# Reading a minibinder's interface with a SelB winged-helix domain

The target is a protein from a Gemmatimonadota bacterium, annotated as containing the fourth winged-helix domain of elongation factor SelB. The sequence here may cover just one domain of that protein.

Target sequence: MPTVAELEREFPGAPVRALLSHLAREGAAESIDGERYAAQGALAEFRSALETALAELGSATPAELRDRFGLTRKYLIPLLEWADRRGVTRRRGDARVLVRLTAGKGGS

The binder is a helical miniprotein of 71 residues.

Starting design: SSASSLDLLLFALRLLRMRRAGGEGEAAAVWRRMSPDEQRRVRRFFRDAADAYPDDPETREWFEEFLELAR

Predicted structure:
Amino acid sequence: MPTVAELEREFPGAPVRALLSHLAREGAAESIDGERYAAQGALAEFRSALETALAELGSATPAELRDRFGLTRKYLIPLLEWADRRGVTRRRGDARVLVRLTAGKGGS
Amino acid sequence: SSASSLDLLLFALRLLRMRRAGGEGEAAAVWRRMSPDEQRRVRRFFRDAADAYPDDPETREWFEEFLELAR
Repeated sequence: MPTVAELEREFPGAPVRALLSHLAREGAAESIDGERYAAQGALAEFRSALETALAELGSATPAELRDRFGLTRKYLIPLLEWADRRGVTRRRGDARVLVRLTAGKGGS
Repeated sequence: SSASSLDLLLFALRLLRMRRAGGEGEAAAVWRRMSPDEQRRVRRFFRDAADAYPDDPETREWFEEFLELAR
């Protein structure tokens, strides 16, 4: 899950922003915080796993999710913030919970 | 399971860096060991990307340089 700065340092002179922007326009990758990019498939897998975990647990702290997913905080926190911005999760104190879609549940 | 387009792009960047550092033979050998499907996906990506930047010749030339390696 590279940042633009990391790729520019690793590949001097490469048009990293153009490459990543092209991937994002084709739906193959997504900027999760304006600096980090993740593959669309990896984000889809993360989202599905997060939804499953929170459905089972009700709520979970970043530490509990880190242990469950085997991710470092360096990568987990940006992914959780991405999930919040996408309306998948929200914060409740120190934990996160699923956001329930009001239009699709209960006939309302 | 299969490598993502992002993973393949990063791999392609590493091949170009290797070529530019004087390791053209090594870079070509690594490219030849990629599966035919992976080679087609990478070539298509770089061709499409080159076509997406008609008004940025430096960026387009960089993409075309990879297509030369990946012949």

The site centers on a target helix carrying A18, L19, H22, L23 and E26. Beside it lie L7 and E10 from another helix, F11, A14 and P15 from a loop, and A38 and A39 from a strand. Much of this surface is nonpolar, with charges along its edges. The binder meets it with helices 1, 3 and 4, plus the loop after helix 3.

Every structure and binding effect described here is a model's prediction, and none is an experimental result. Each trial makes one or more swaps in the running best, initially the starting design, and is compared with it.

## Around the target's L19 and P15

Trial 1, L9Y/F45T/W62T, is predicted to diminish binding sharply. The binder's L9, F45 and W62 all rest on the target's L19, with the first two also covering L23 and the tryptophan reaching A14 and P15. After the swaps, no reliable pose emerges. Trading two large rings for threonines probably strips away much of the nonpolar cover, though the effects of the three swaps cannot be separated.

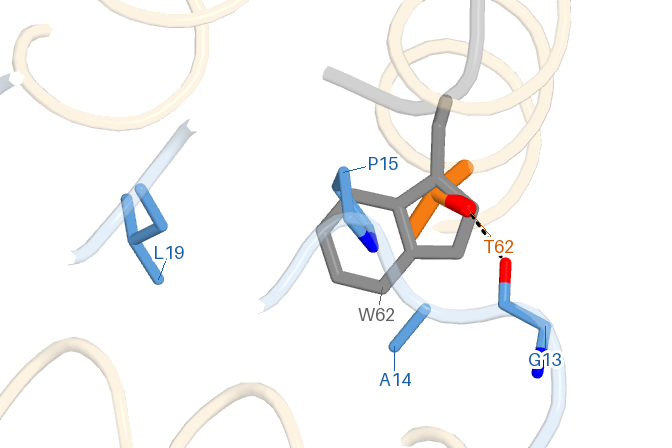
W62T near the target's G13, A14, P15 and L19, with the old side chain in gray, the new one in orange and target residues in blue. In every panel, a dashed line is a polar contact in that particular model; the text counts only contacts that most of the models share.

In trial 2, L9Q/Y53W, predicted affinity again decreases steeply. The binder's loop residue Y53 lies against the target's A18 and hydrogen-bonds to its backbone. Tryptophan lacks tyrosine's hydroxyl, while glutamine brings a polar amide to the spot where the binder's L9 meets two target leucines. Either could be costly, but the new pose is too uncertain to tell.

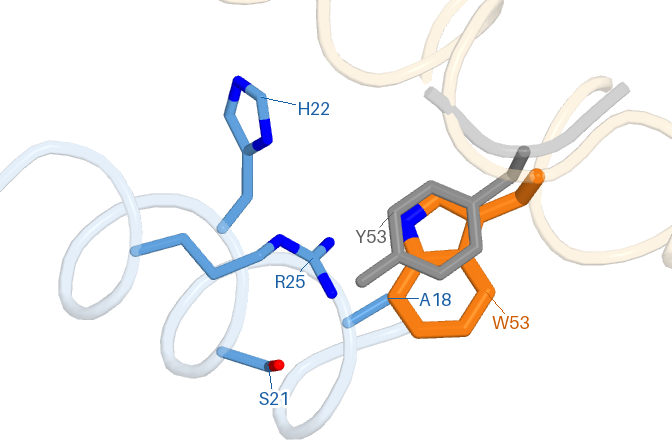
Y53W beside the target's A18, S21, H22 and R25.

Trial 3 combines S5G/R19K/W62Y and is predicted to boost binding. On binder helix 4, Y62 keeps the tryptophan's contacts with the target's A14 and P15 but no longer reaches L19. Binder position 5 grazes the target's L23 and A28 both before and after, and position 19 has no lasting contact. A smaller ring seems sufficient against the target's loop, although the contacts do not explain the gain. All three swaps enter the running best.

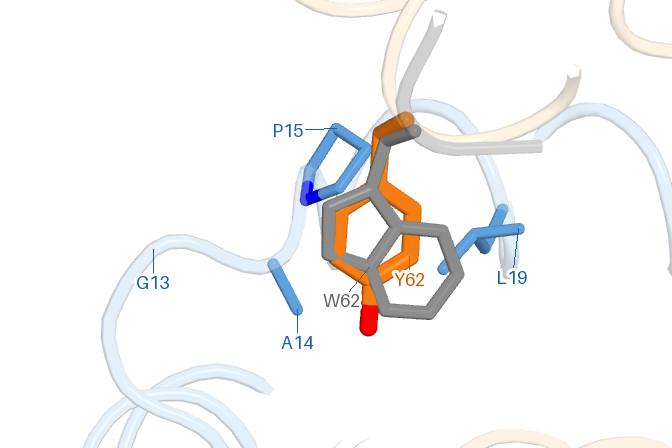
W62Y with the target's G13, A14, P15 and L19.

## Along binder helix 1

With L6H/R17K in trial 4, predicted affinity decreases by a wide margin. The binder's L6 nestles among the target's P2, L23, A38 and A39, whereas the more polar histidine touches only A39. K17 preserves the arginine's hydrogen bond to the backbone of target E10 and its contact with target F11. Elsewhere, the binder's L9 picks up target L20, but its L10 loses L7, and its L13 and F45 lose L19. The thinner packing may begin at position 6, though the lysine could contribute.

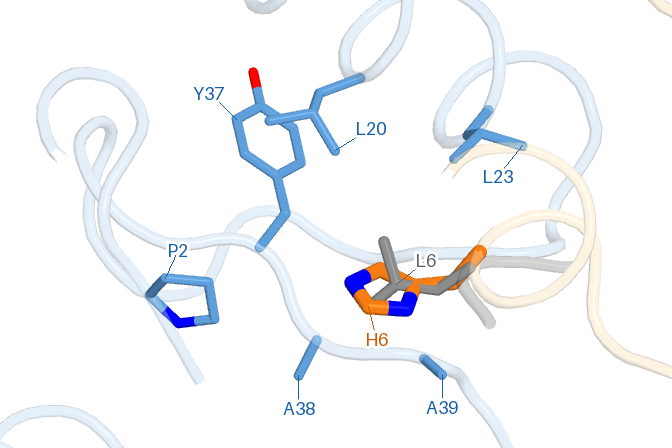
L6H among the target's P2, L20, L23, Y37, A38 and A39.

Trial 5 changes the binder's own F11, and this swap, F11T, is predicted to boost binding. Neither side chain makes a sustained contact with the target. In the new model, the binder's F45 reaches target E26 and its L13 leaves target L19. Any benefit is presumably indirect, perhaps through how helix 1 sits within the binder. F11T is carried forward.

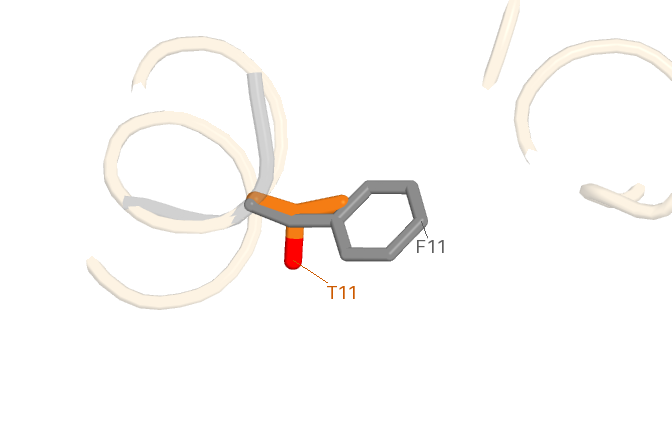
The binder's F11T swap, with no target residue near enough to draw.

## The face of helix 3 and its neighbors

For trial 6, R17P/F45Y, the prediction is greatly diminished binding. The binder's R17 forms a salt bridge with the target's E10, hydrogen-bonds to its backbone and leans on F11. Proline, which also tends to disrupt helices, merely brushes F11. On helix 3, F45 spans the target's L19, H22, L23 and E26, but Y45 holds only L23. The binder's D48 gains a contact with H22, apparently too little to offset losses in two places.

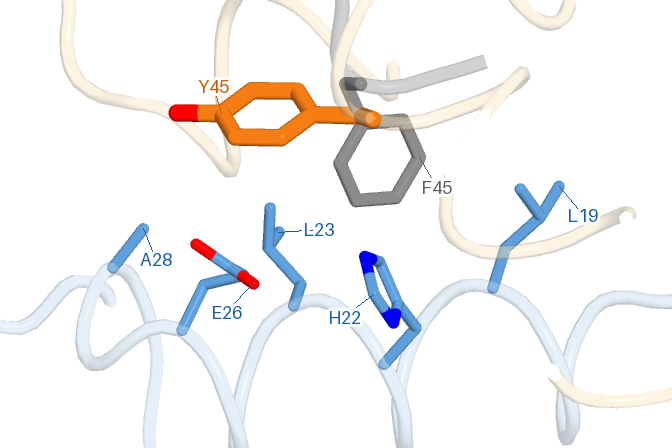
F45Y alongside the target's L19, H22, L23, E26 and A28.

Trial 7 brings A52I/Y62Q, and predicted affinity decreases substantially. The binder's I52 settles against the target's H22, which alanine hardly reaches, and its R14 gains a salt bridge to E10. However, Q62 gives up the tyrosine's contacts with target A14 and P15, and the binder's F45 leaves E26. Aromatic rings stack well on proline, so losing that pairing is a plausible cause, although the isoleucine cannot be cleared.

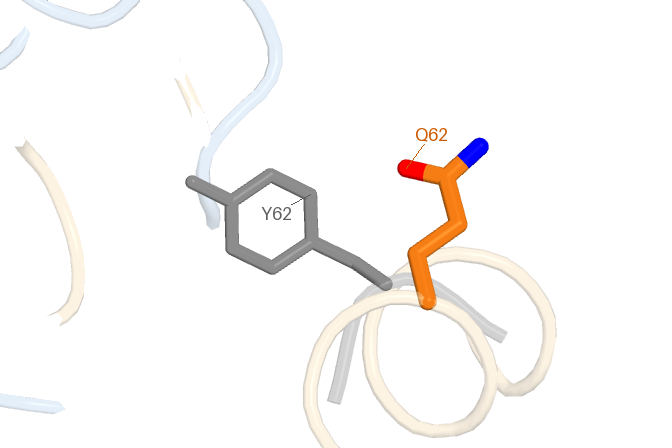
Y62Q, with the old binder overlaid on the new pose and no target residue close enough to show.

L6D/L13F, in trial 8, is predicted to diminish binding severely. Aspartate puts a charge where the binder's L6 fits the nonpolar patch of target P2, L23, A38 and A39, and burying an unpaired charge is expensive. Phenylalanine adds bulk where the binder's L13 meets target F11. No dependable pose results, so these remain chemical suspicions.

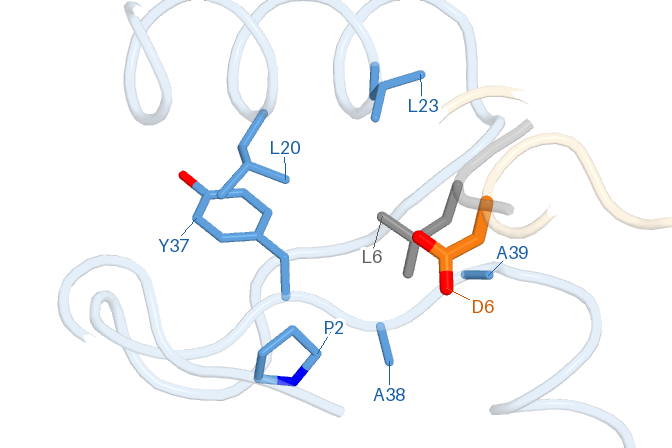
L6D with the target's P2, L20, L23, Y37, A38 and A39.

Trial 9 makes F45L alone, and predicted affinity is essentially unchanged. Leucine keeps the target's H22 and L23 while letting go of L19 and E26. This suggests that binder position 45 can manage without a ring if a sizable nonpolar side chain covers the middle of the patch. The running best retains F45.

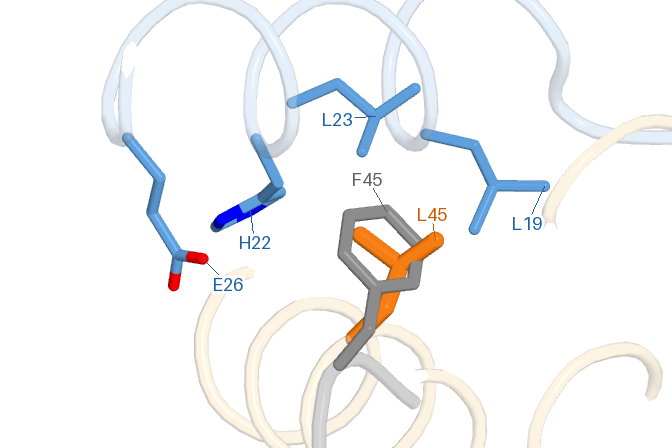
F45L facing the target's L19, H22, L23 and E26.

Predicted affinity decreases sharply in trial 10, L9Q/F45Y. The binder's Q9 still touches target L19 and adds L23. Y45 lies against the target's H22, L23 and E26, and replaces packing on L19 with a hydrogen bond to its backbone. The binder's R14 also gains a salt bridge to E10. Contacts alone do not account for the decline. One possibility is that these polar groups give up more by leaving water than they recover beside the target's leucines.

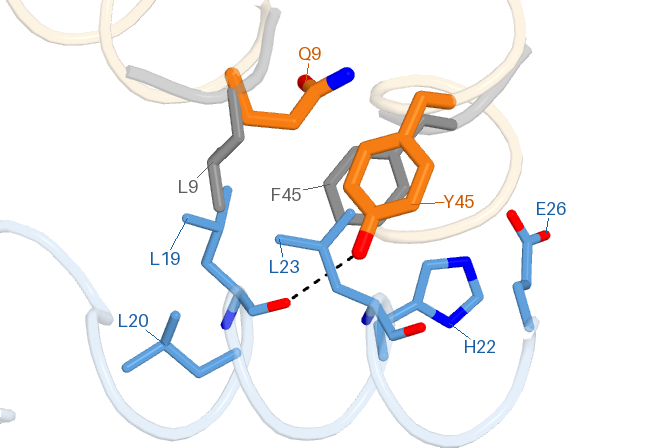
F45Y and L9Q around the target's L19, L20, H22, L23 and E26.

## From the target's E10 to its strand

Trial 11, R17K/F46M, is predicted to diminish binding. The binder's K17 retains the hydrogen bond to the target's E10 backbone and the contact with F11, but the salt bridge disappears. M46 only skims target L19, on which F46 rests, and the binder's F45 loses E26. Both swaps preserve the broad chemical class, yet the reach of arginine or the shape of phenylalanine may matter here.

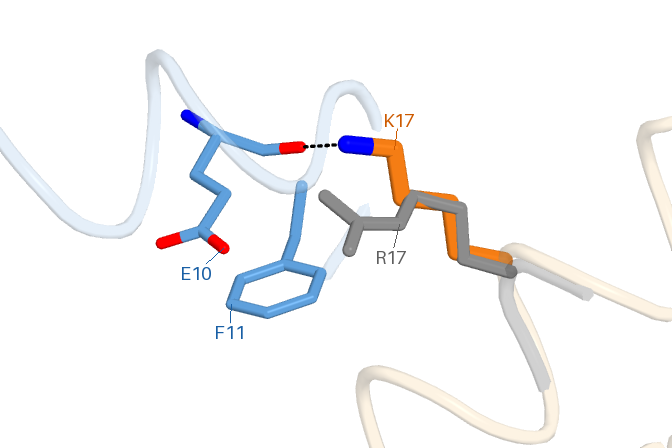
R17K next to the target's E10 and F11.

Trial 12 is the single swap L6V, and predicted affinity decreases dramatically. Valine touches only the target's A39, abandoning P2, L23 and A38. The binder's L10 also comes off target L7, and its F45 off E26. Since valine is nonpolar too, greasiness alone seems insufficient. Leucine's extra length probably lets it fill the patch, and it also suits a helix better. The histidine in trial 4 shows the same retreat to A39.

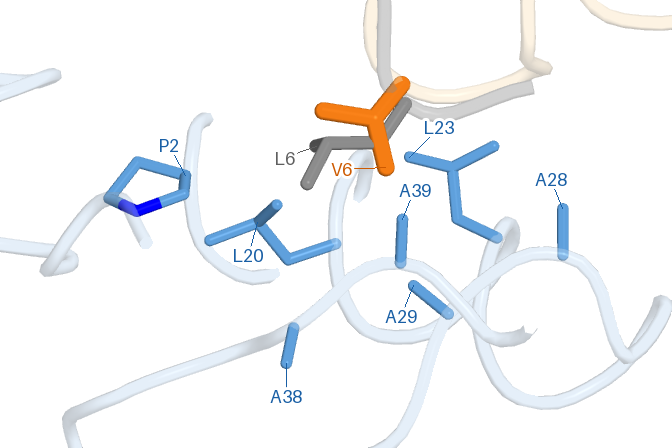
L6V amid the target's P2, L20, L23, A28, A29, A38 and A39.

The pair L13F/Y62W in trial 13 is predicted to diminish binding heavily. The binder's F13 extends beyond target F11 to V16 and L19, while W62 touches A14 and P15 just as tyrosine does. The added contacts therefore offer no explanation. Crowding by the larger side chains is possible, and because tryptophan appears in the starting design, the unfamiliar F13 is a natural suspect, though it is never tested alone.

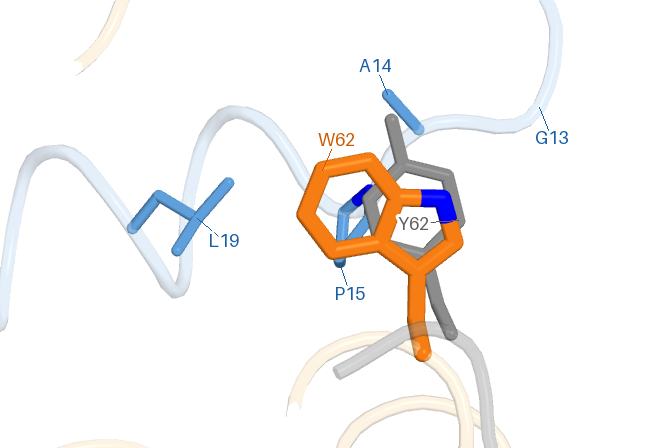
Y62W against the target's G13, A14, P15 and L19.

## The polar rim and the interface margins

In trial 14, D48S/D51R, predicted affinity increases. The binder's D48 sits close to the target's E26, placing two negative charges together. S48 removes that repulsion and hydrogen-bonds to both H22 and E26. The binder's A49 adds a backbone hydrogen bond to H22, while its F45 loses E26. Position 51 has no steady contact before or after. Serine offers the more direct explanation, but both swaps make the binder less negative and either may help. Both join the running best.

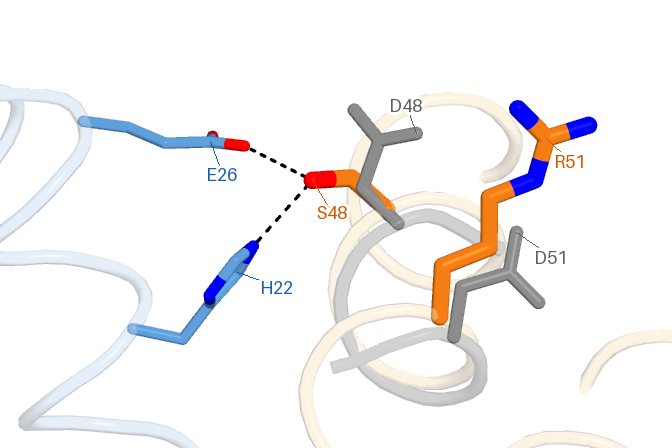
D48S and D51R near the target's H22 and E26.

Trial 15, A12G/D55K, is predicted to diminish binding. Neither binder position holds a lasting target contact in either form. Even so, the binder's Y53 loses its hydrogen bond to the backbone of target A18 and gains a contact with H22, while its L9 picks up L20. Glycine may loosen helix 1, or the charge reversal may shift the loop carrying Y53.

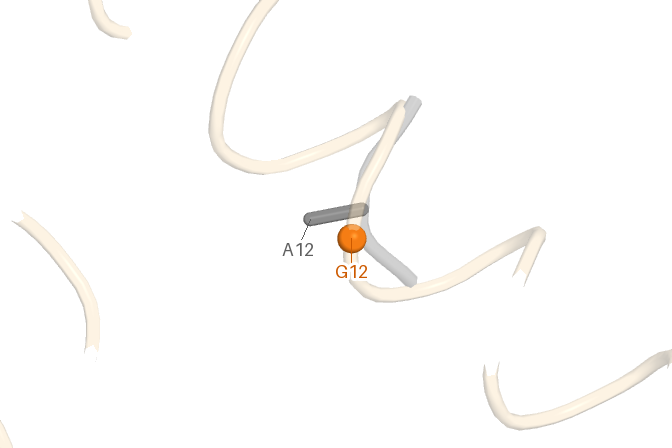
A12G on the binder, with no target residue within drawing range.

G5W, in trial 16, brings a large decrease in predicted affinity. Glycine scarcely touches the target's L23 and A28, and tryptophan presses on both. The binder's R14 gains a salt bridge to E10, but its L6 loses target L23. The big ring may be displacing a more useful neighbor, which would fit with the small serine and glycine both being accommodated at position 5.

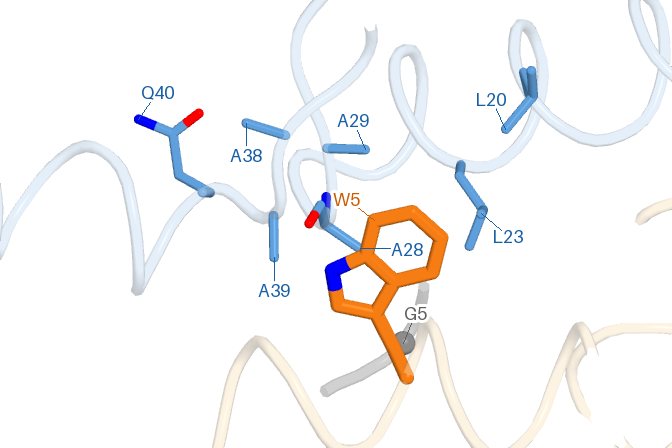
G5W by the target's L20, L23, A28, A29, A38, A39 and Q40.

Trial 17 makes R17P on its own and is predicted to diminish binding strongly. The salt bridge and backbone hydrogen bond to target E10 vanish, leaving a faint touch on F11. A new salt bridge from the binder's R14 to E10 does not compensate. This swap could thus account for much of the decline in trial 6, though lost contacts and a distorted helix cannot be told apart.

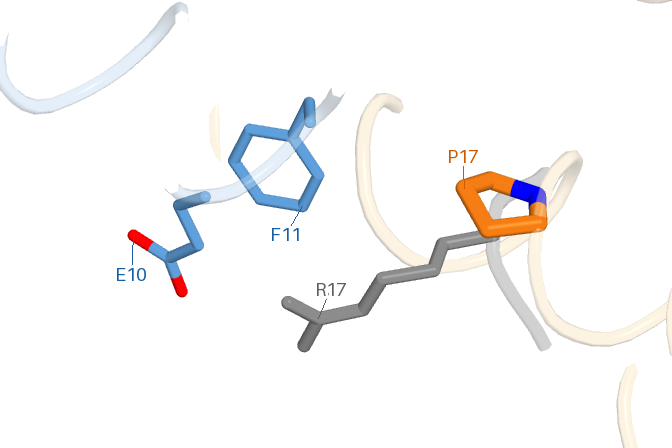
R17P opposite the target's E10 and F11.

With L9F/A52D in trial 18, predicted affinity decreases markedly. The binder's F9 keeps target L19 and L23 and adds L20. D52 hydrogen-bonds to the target's H22 and forms a salt bridge with R25, both of which alanine only grazes. The one contact lost is between the binder's L6 and target P2. The ring may unseat helix 1, and an exposed salt bridge may add little, but the contacts leave the cause open.

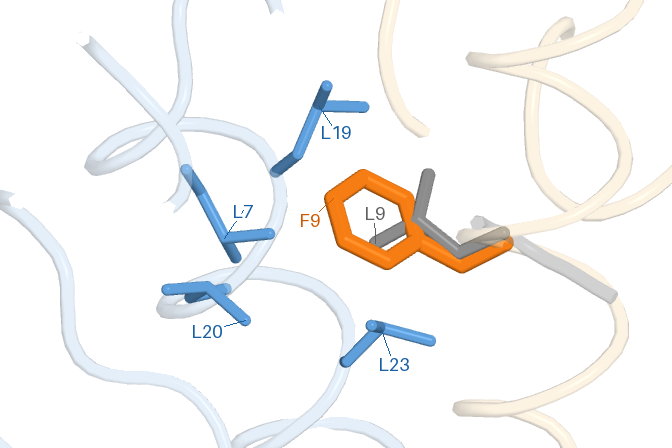
L9F among the target's L7, L19, L20 and L23.

## What this surface asks of a binder

The best design overall comes from trial 14 and carries S5G/F11T/R19K/D48S/D51R/W62Y. Its modelled interface is confident, and its predicted affinity is far above that of the starting design.

Final design: SSASGLDLLLTALRLLRMKRAGGEGEAAAVWRRMSPDEQRRVRRFFRSAARAYPDDPETREYFEEFLELAR

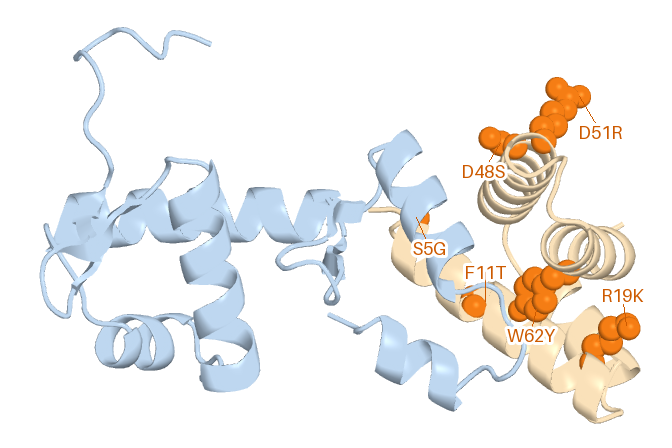
The final complex, with the target in pale blue, the binder in pale orange and side chains that differ from the start as orange spheres.

The predictions favor a closely fitted nonpolar center. Binder position 6 wants leucine to span the target's P2, L23, A38 and A39. The binder's L9, L10 and L13 continue that surface across target L19, L23, L7 and F11. Position 45 takes phenylalanine or leucine against the target's H22 and L23, with the binder's F46 and F63 covering L19. An aromatic residue at position 62, tyrosine in the best design, suits the target's A14 and P15.

Around that center, the models favor arginine at binder position 17 for target E10, tyrosine at 53 for the backbone of A18, and a small, neutral hydrogen-bonding residue such as serine at 48 for H22 and E26. Threonine is preferred over phenylalanine at binder position 11, despite lying outside the direct contacts.

The clearest things to avoid are valine at binder position 6, tryptophan at 5 and proline at 17. Combined swaps also argue, less directly, against polar groups at 6, 9 and 45, larger rings at 9 and 13, and a negative charge facing the target's E26. On this surface, extra contacts often accompany lower predicted affinity, so the models favor side chains that fit without disturbing their neighbors.